The target is a BLUF domain-containing protein from Erythrobacter sp.

Target sequence: MREIIYQSVASEALGPDDVFRIVYCAKRSNETVGLSGFLIYSSGCFLQLLEGPHLELRRTFGAICRDRRHRDVRVLSDRPIVTRLFPDWHMRRIEQWDETRARRFLAEKLGERMPISIERALREFYGSLDRSVKELAALDETAVRSG

Starting binder sequence: NREFDWRAIMTNPDELREVARFMLEDMSPEEAVSFFRSLLRSSGEVTEEDEEEVVRRLRAILEEILQ

The predicted pose of the binder on its target:
């Protein structure tokens, strides 16, 4: 059993319909190959955890890295595990707008089984969103002034 | 990789049931029907007549799951 957590940047802005289709297809695919996990889409970026058998996880992650719907895939965790954290979640979308709410949602599911890998990944993901939002706002102001 | 398959959803009750279960993870039944209508209309793949038929089937499935 392995766990991979990664973040990435969507290639284009996604609406609720797009995210629904992505998560549903991931759920159906993961059910077939014996993977589980969750996905967060916020501010144009993805955070995803995948867990399951080593071979299927590597094959699926390889396909994820080649997917043109996102770019800049960054691995936040890649480690062996003994037991799945989310056996009932072939893929669950988590719709929480900040780290505190996302951590609380996962802690209610996991309790004391909440691993440091997830806590660190949430902090890195939501922290990077704040920096990206500020950088985009600064660039927009510059473009408007120069236009 | 499994693509989102409108034909399967339109013709296969088991696939529509899986979509219904998925929506109920995060939505009330009323929200699920409203969202599903929006999803069908945005697809451009469903006629007005087919939309009402599929929505009617979705409502029936939601009632079955929630019993």
């Amino acid at each position: 059993m392995r766990e991979i957590i990664y973040q990435s940047v969507a290639s284009e802005a996604l609406g609720p319909d797009d995210v629904f289709r992505i998560v549903y297809c991931a759920k159906r695919s993961n059910e077939t190959v014996g993977l589980s996990g969750f996905l967060i889409y916020s501010s144009g970026c993805f955070l995803q955890l995948l867990e399951g058998p080593h071979l299927e996880l590597r094959r699926t992650f390889g396909a994820i890295c080649r997917d043109r719907r996102h770019r800049d895939v960054r691995v936040l965790s890649d480690r062996p595990i003994v037991t799945r954290l989310f056996p009932d979640w072939h893929m669950r979308r988590i719709e929480q707008w900040d780290e505190t709410r996302a951590r609380r949602f996962l802690a209610e599911k996991l309790g004391e089984r909440m691993p440091i890998s997830i806590e660190r990944a949430l902090r890195e993901f939501y922290g990077s969103l704040d920096r990206s939002v500020k950088e985009l706002a600064a660039l927009d102001e510059t473009a408007v002034r120069s236009g | 990789n499994r693509e989102f398959d409108w034909r399967a959803i339109m013709t296969n009750p088991d696939e529509l049931r899986e979509v219904a279960r998925f929506m109920l993870e995060d939505m009330s039944p009323e929200e699920a029907v409203s969202f599903f209508r929006s999803l069908l209309r945005s697809s451009g793949e469903v006629t007005e007549e087919d939309e009402e038929e599929v929505v009617r089937r979705l409502r029936a499935i939601l009632e079955e799951i929630l019993q």

All structures and effects on binding described here are computed predictions, not laboratory measurements.

The first candidate carries L39V and S42A in the binder's third helix, and with them the complex is predicted to be far more stable. V39 keeps the leucine's contacts with target D17 and F20. A42 gives up the serine's hydrogen bond to target D17 and rests against P16 and D17 instead. The pose shifts: binder R21 gains a salt bridge to target E31, binder F22 moves from target F20 and V23 toward R28, and the hydrogen bond to target Y24 passes from binder E15 to E18. Smaller side chains may let the helix settle better, though neither edit can be credited alone. This candidate becomes the running best.

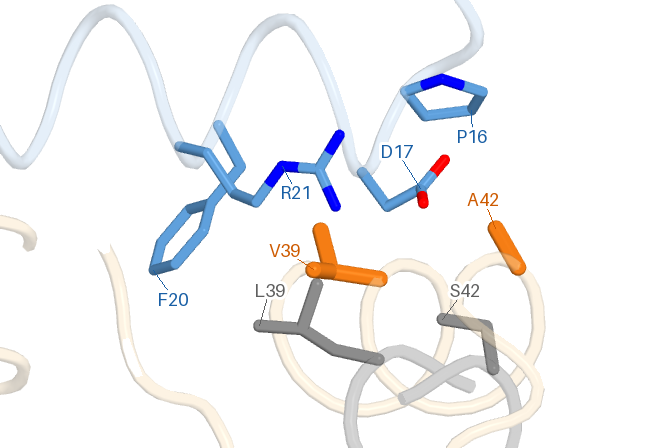
Binder edits L39V and S42A beside target P16, D17, F20 and R21, with old side chains in gray, new ones in orange and target residues in blue. Each close-up shows one of several predicted models, with close polar atoms joined by dashes; the description keeps to bonds found in a majority of the models.

Against the running best, the candidate with R21Q and D26N in the second helix loses heavily on predicted affinity. Binder R21 had paired with target E31, while binder D26 formed salt bridges with target K27 and R92 and a backbone hydrogen bond to R92. The variant has no reliable placement on the target. Neutral amides cannot form salt bridges, which is a plausible cause, but the two edits cannot be separated. Both are dropped.

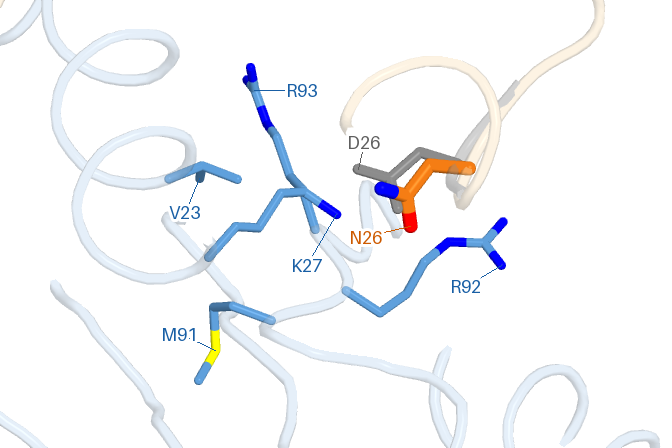
Binder edit D26N, laid onto the earlier design's pose, near target V23, K27, M91, R92 and R93.

Together, E18D in the second helix and S38T in the third favor binding in the prediction. The shorter D18 still touches target Y24 but loses the glutamate's hydrogen bond to it and its salt bridge to R28. It also no longer crowds the like charge of target E31, and binder E15 regains its hydrogen bond to Y24. T38, with an extra methyl group, meets target P16, where serine had no steady contact. Either the eased repulsion or the added packing could be responsible, and both edits join the running best.

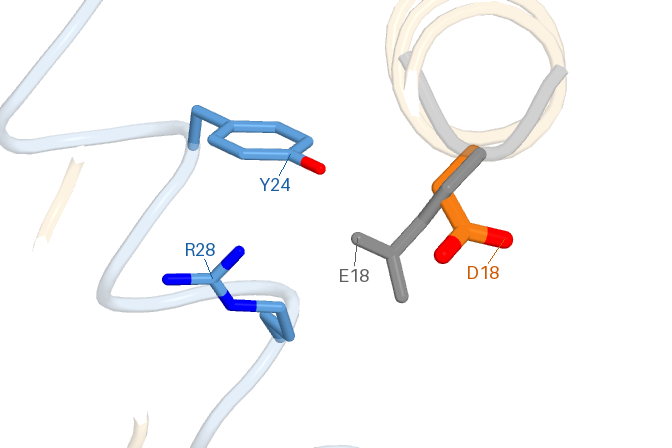
Binder edit E18D with target Y24 and R28.

If the binder acquires M23L and D26E, both in the second helix, the complex is expected to be much less stable. The branched L23 only grazes target F20, which methionine lay against. E26 still touches target R92, but the aspartate's salt bridges to K27 and R92 and its backbone hydrogen bond are gone. Binder F22 gains contact with target F20 and V23, while binder W6, E15 and R21 each lose an interaction. The disturbance extends well beyond the edited residues, and neither edit is kept.

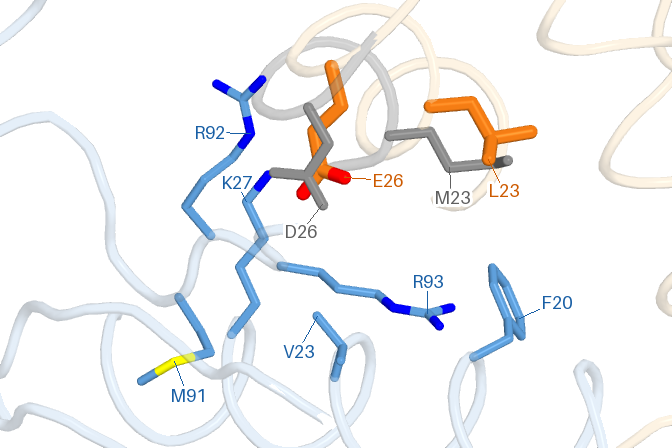
Binder edits D26E and M23L among target F20, V23, K27, M91, R92 and R93.

The F22N candidate falls far behind the running best on predicted affinity. Binder F22, in the second helix, spreads its ring across target Y24, K27, R28, E31 and H90, and makes a backbone hydrogen bond to K27. With asparagine, the binder cannot be placed with any certainty. A small polar side chain probably cannot cover this broad patch, so F22 stays.

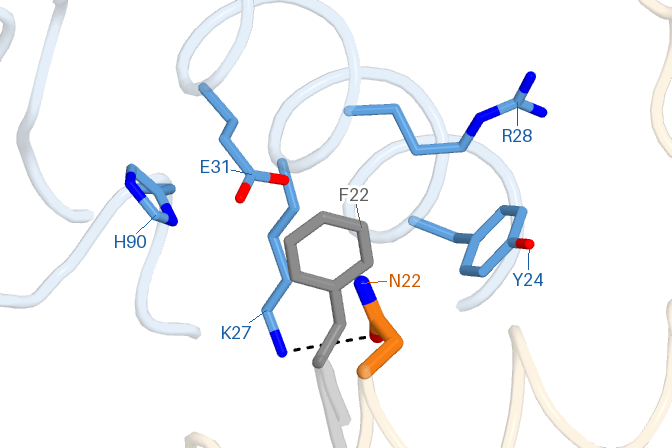
Binder edit F22N with target Y24, K27, R28, E31 and H90.

D18N has an essentially neutral influence on predicted binding. Binder D18 touches target Y24 without forming a salt bridge, and the similarly shaped asparagine does the same. The charge at this position seems to matter little, and the running best keeps D18.

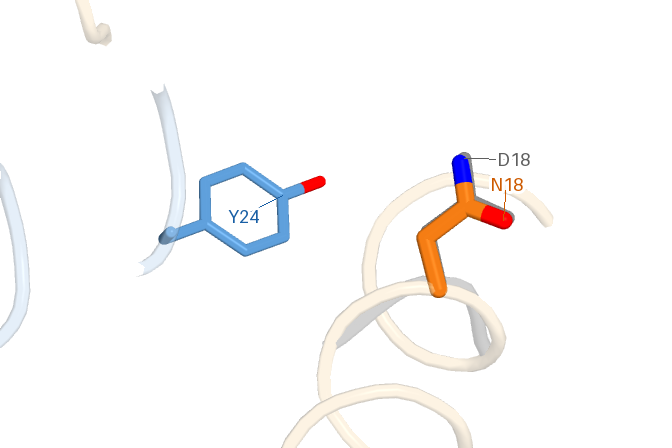
Binder edit D18N next to target Y24.

Assuming the binder takes on F22Y and E25L in the second helix, the modelled complex is less stable. Y22 retains most of the ring's contacts and adds a hydrogen bond to target E31, but loses H90 and the backbone bond to K27. Binder E25 had a salt bridge to target K27, hydrogen bonds to H90 and its backbone, and a backbone hydrogen bond to R92, whereas L25 merely brushes H90. Binder D18 picks up polar contacts with target Y24 and R28 as E15 loses its bond to Y24. Dismantling the network around E25 may outweigh the gains, though the tyrosine could share the blame. Both edits are discarded.

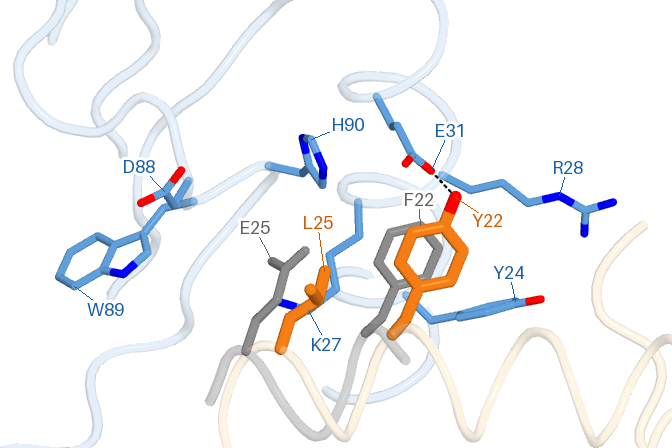
Binder edits F22Y and E25L with target Y24, K27, R28, E31, D88, W89 and H90.

Compared with the running best, the R21K and F22Q candidate loses by a wide margin on predicted affinity. Binder K21 is still positive but does not maintain the arginine's salt bridge to target E31. Q22 touches only target Y24 and K27, leaving R28, E31 and H90. A new contact between binder F35 and target R93 apparently does not compensate for this thinning of the second helix's interface, and the pair is set aside.

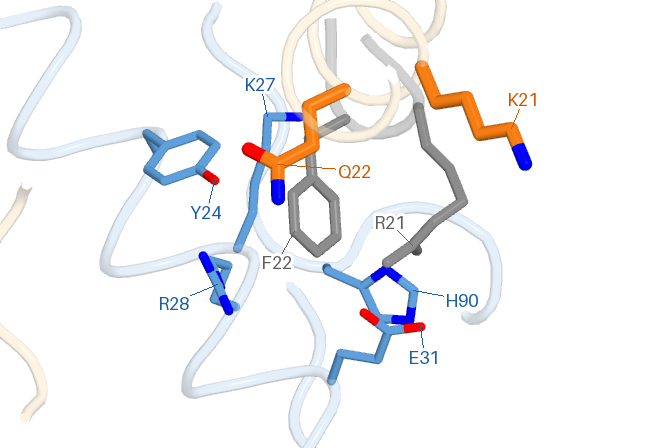
Binder edits F22Q and R21K with target Y24, K27, R28, E31 and H90.

E15G, in the binder's second helix, is predicted to disfavor binding. The glutamate makes a hydrogen bond to target Y24 and a salt bridge to R28, while glycine has no side chain for either and hardly reaches Y24. Those losses probably explain the result, perhaps along with glycine's tendency to loosen helices. E15 is retained.

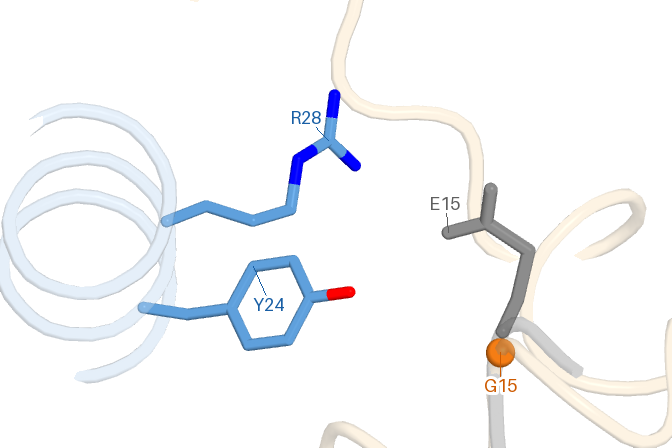
Binder edit E15G facing target Y24 and R28.

With N1Q at the binder's N terminus and I9W in its first helix, the complex is computed to be far less stable. Position 1 gives up only a faint contact with target S29. Binder I9 scarcely met target Y24, and the larger W9 lies against both F20 and Y24. However, binder F4 loses target F20 and C25, while binder W6 gains D17. The tryptophan may displace an aromatic ring that already fits well, although its effect is not isolated. Neither edit is carried forward.

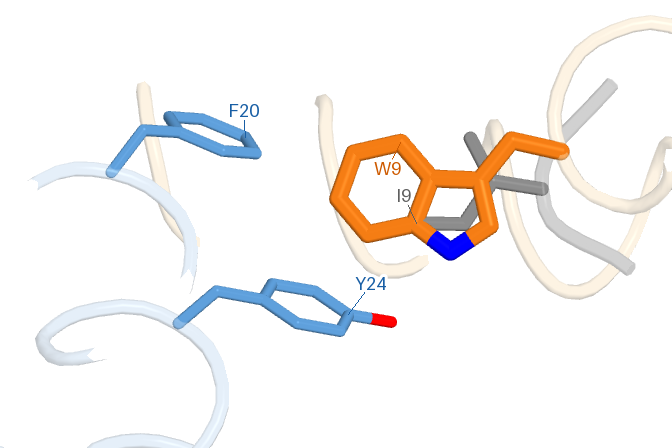
Binder edit I9W beside target F20 and Y24.

On predicted affinity, the V19E candidate trails the running best badly. Binder V19, in the second helix, sits against the rings of target F20 and Y24, and the variant yields no dependable pose. Burying a carboxylate against this aromatic surface is likely to be costly, so the valine remains.

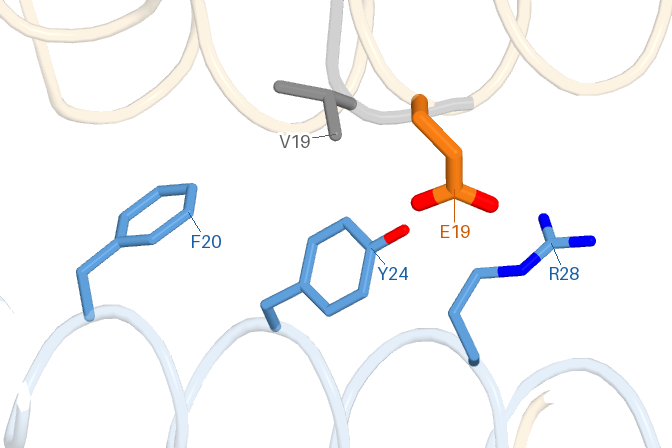
Binder edit V19E with target F20, Y24 and R28.

D26E on its own strongly disfavors binding in the prediction. The glutamate keeps the salt bridge to target K27 and still touches R92, but loses both the salt bridge and the backbone hydrogen bond to R92, bonding instead to the backbone of R93. Nearby, binder M23 loses target F20, and binder F22 and E25 lose backbone-mediated bonds to target K27 and H90. The charge is unchanged, so the extra methylene appears to push this stretch out of register. It could also account for much of the earlier loss alongside M23L. D26 stays.

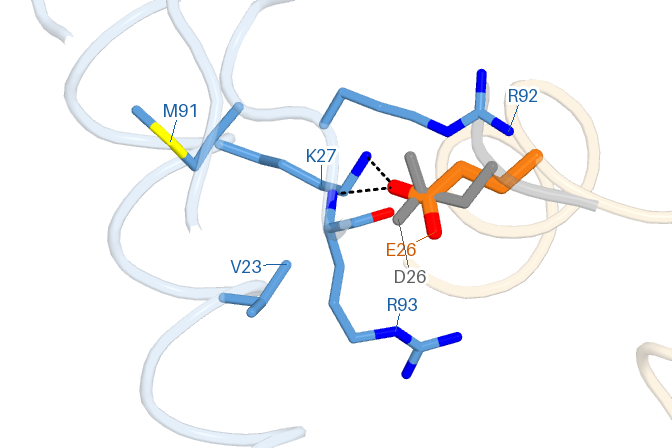
Binder edit D26E with target V23, K27, M91, R92 and R93.

Should the binder acquire F36Y in its third helix, the complex is predicted to be much less stable. Binder F36 rests against target F20, and the tyrosine variant finds no trustworthy position on the target. The added hydroxyl may lack room or a bonding partner, either at the interface or within the binder. The edit is rejected.

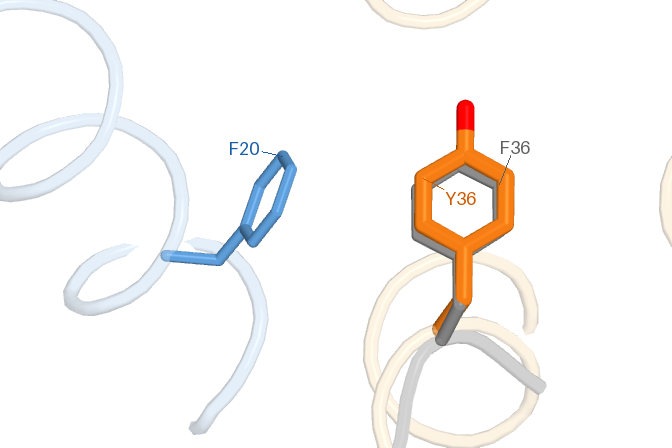
Binder edit F36Y, laid onto the earlier design's pose, near target F20.

Against the running best, the candidate with F35Y, also in the third helix, wins on predicted affinity. The ring lies against target F20 both before and after, and no new hydrogen bond appears, so the contacts do not explain the gain. The same substitution can evidently fare very differently at adjacent positions. Y35 enters the running best.

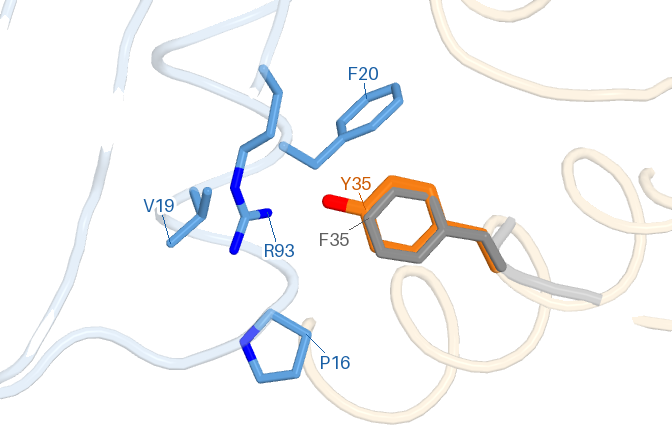
Binder edit F35Y with target P16, V19, F20 and R93.

F4L in the N-terminal loop, combined with E25Y, is expected to disfavor binding sharply. Binder F4 spans target F20, R21, Y24 and C25, but the smaller leucine reaches only R21 and Y24. Y25 still lies against target H90, yet lacks the glutamate's hydrogen bonds there and its salt bridge to K27. Binder W6 gains contact with target R21. Lost aromatic coverage and lost polar bonds could both contribute, and neither edit is adopted.

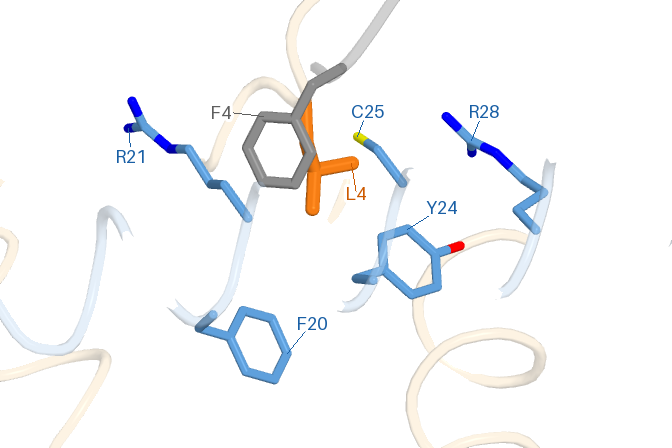
Binder edit F4L with target F20, R21, Y24, C25 and R28.

Given R2D in the binder's N-terminal loop, the modelled complex is about as stable as before. The arginine makes a backbone hydrogen bond to target R28 while sitting close to its like charge. The aspartate instead touches target R21 and forms salt bridges with R21 and R69. Salt bridges on a mobile, exposed end may be worth little, and the running best keeps R2.

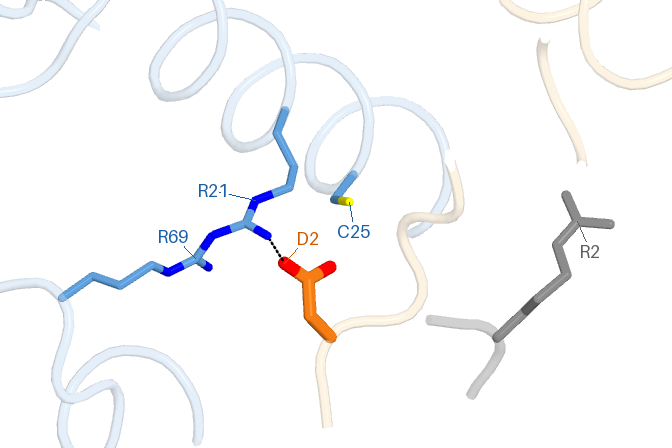
Binder edit R2D with target R21, C25 and R69, the old binder laid onto the new pose.

The candidate with F22Q alone loses heavily to the running best on predicted affinity. Here binder F22 covers target Y24, K27, R28 and E31, and the glutamine variant has no convincing pose. Like F22N, this suggests that a polar amide cannot stand in for the ring, and that F22Q could explain the earlier loss without R21K. F22 is kept.

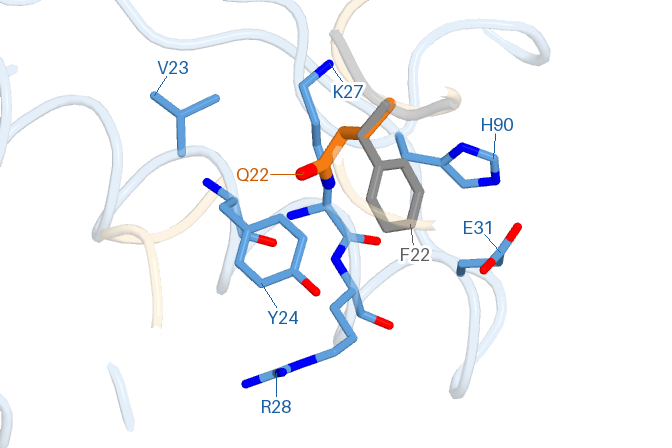
Binder edit F22Q, laid onto the earlier design's pose, among target V23, Y24, K27, R28, E31 and H90.

E3P in the N-terminal loop and V39A in the third helix together leave predicted binding roughly unchanged. Position 3 only skims target R28 with either side chain. A39 keeps the valine's contact with target F20 but loses D17, and binder M23 and S43 lose F20 and D17 respectively. These contacts may be dispensable, or the proline may offset their loss. The running best stands.

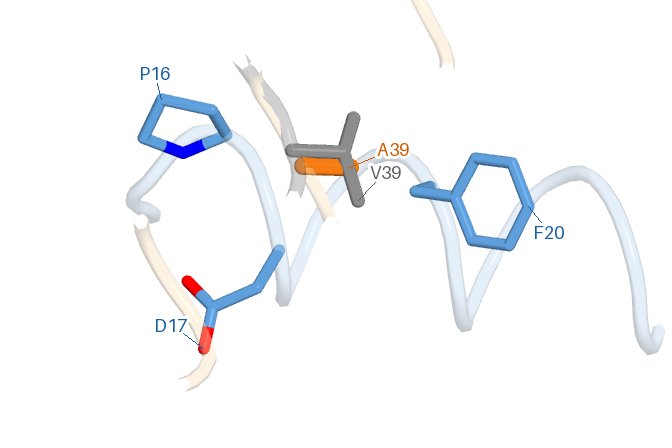
Binder edit V39A with target P16, D17 and F20.

The best design overall carries E18D, F35Y, S38T, L39V and S42A. It has a confidently modelled interface and is predicted to bind far better than the starting binder.

Final binder sequence: NREFDWRAIMTNPDELRDVARFMLEDMSPEEAVSYFRTVLRASGEVTEEDEEEVVRRLRAILEEILQ

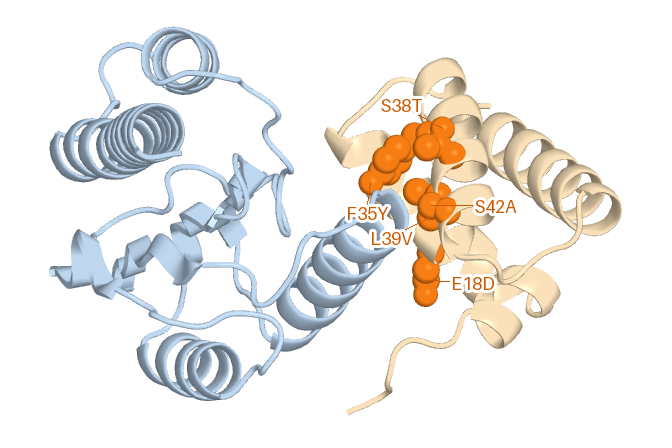
The final complex, with the target in pale blue, the binder in pale orange and side chains that differ from the start as orange spheres.

The predictions favor a binder that surrounds target F20 and Y24 with hydrophobic side chains. Binder F4, W6, V19, M23, Y35, F36 and V39 all meet F20, while F4, V19 and F22 meet Y24. Position 22 calls for an aromatic ring, with phenylalanine the best supported, and position 19 for a nonpolar residue. Tyrosine is favored at 35 and phenylalanine at 36. Near target P16 and D17, compact residues such as binder T38, V39 and A42 do well, though they were only tried in paired edits.

Around that core, the predictions favor well-placed charges: glutamate at binder position 15 for target Y24 and R28, and specifically aspartate at 26 for target K27 and R92. Binder E25, facing target K27 and H90, and binder R21, facing target E31, also look worth keeping, although neither was changed alone. Binder positions 2 and 18 are more forgiving. The changes to avoid are amides at 22, an acid at 19, a hydroxyl on the ring at 36, a longer acid at 26, glycine at 15 and, less certainly, extra bulk at 9.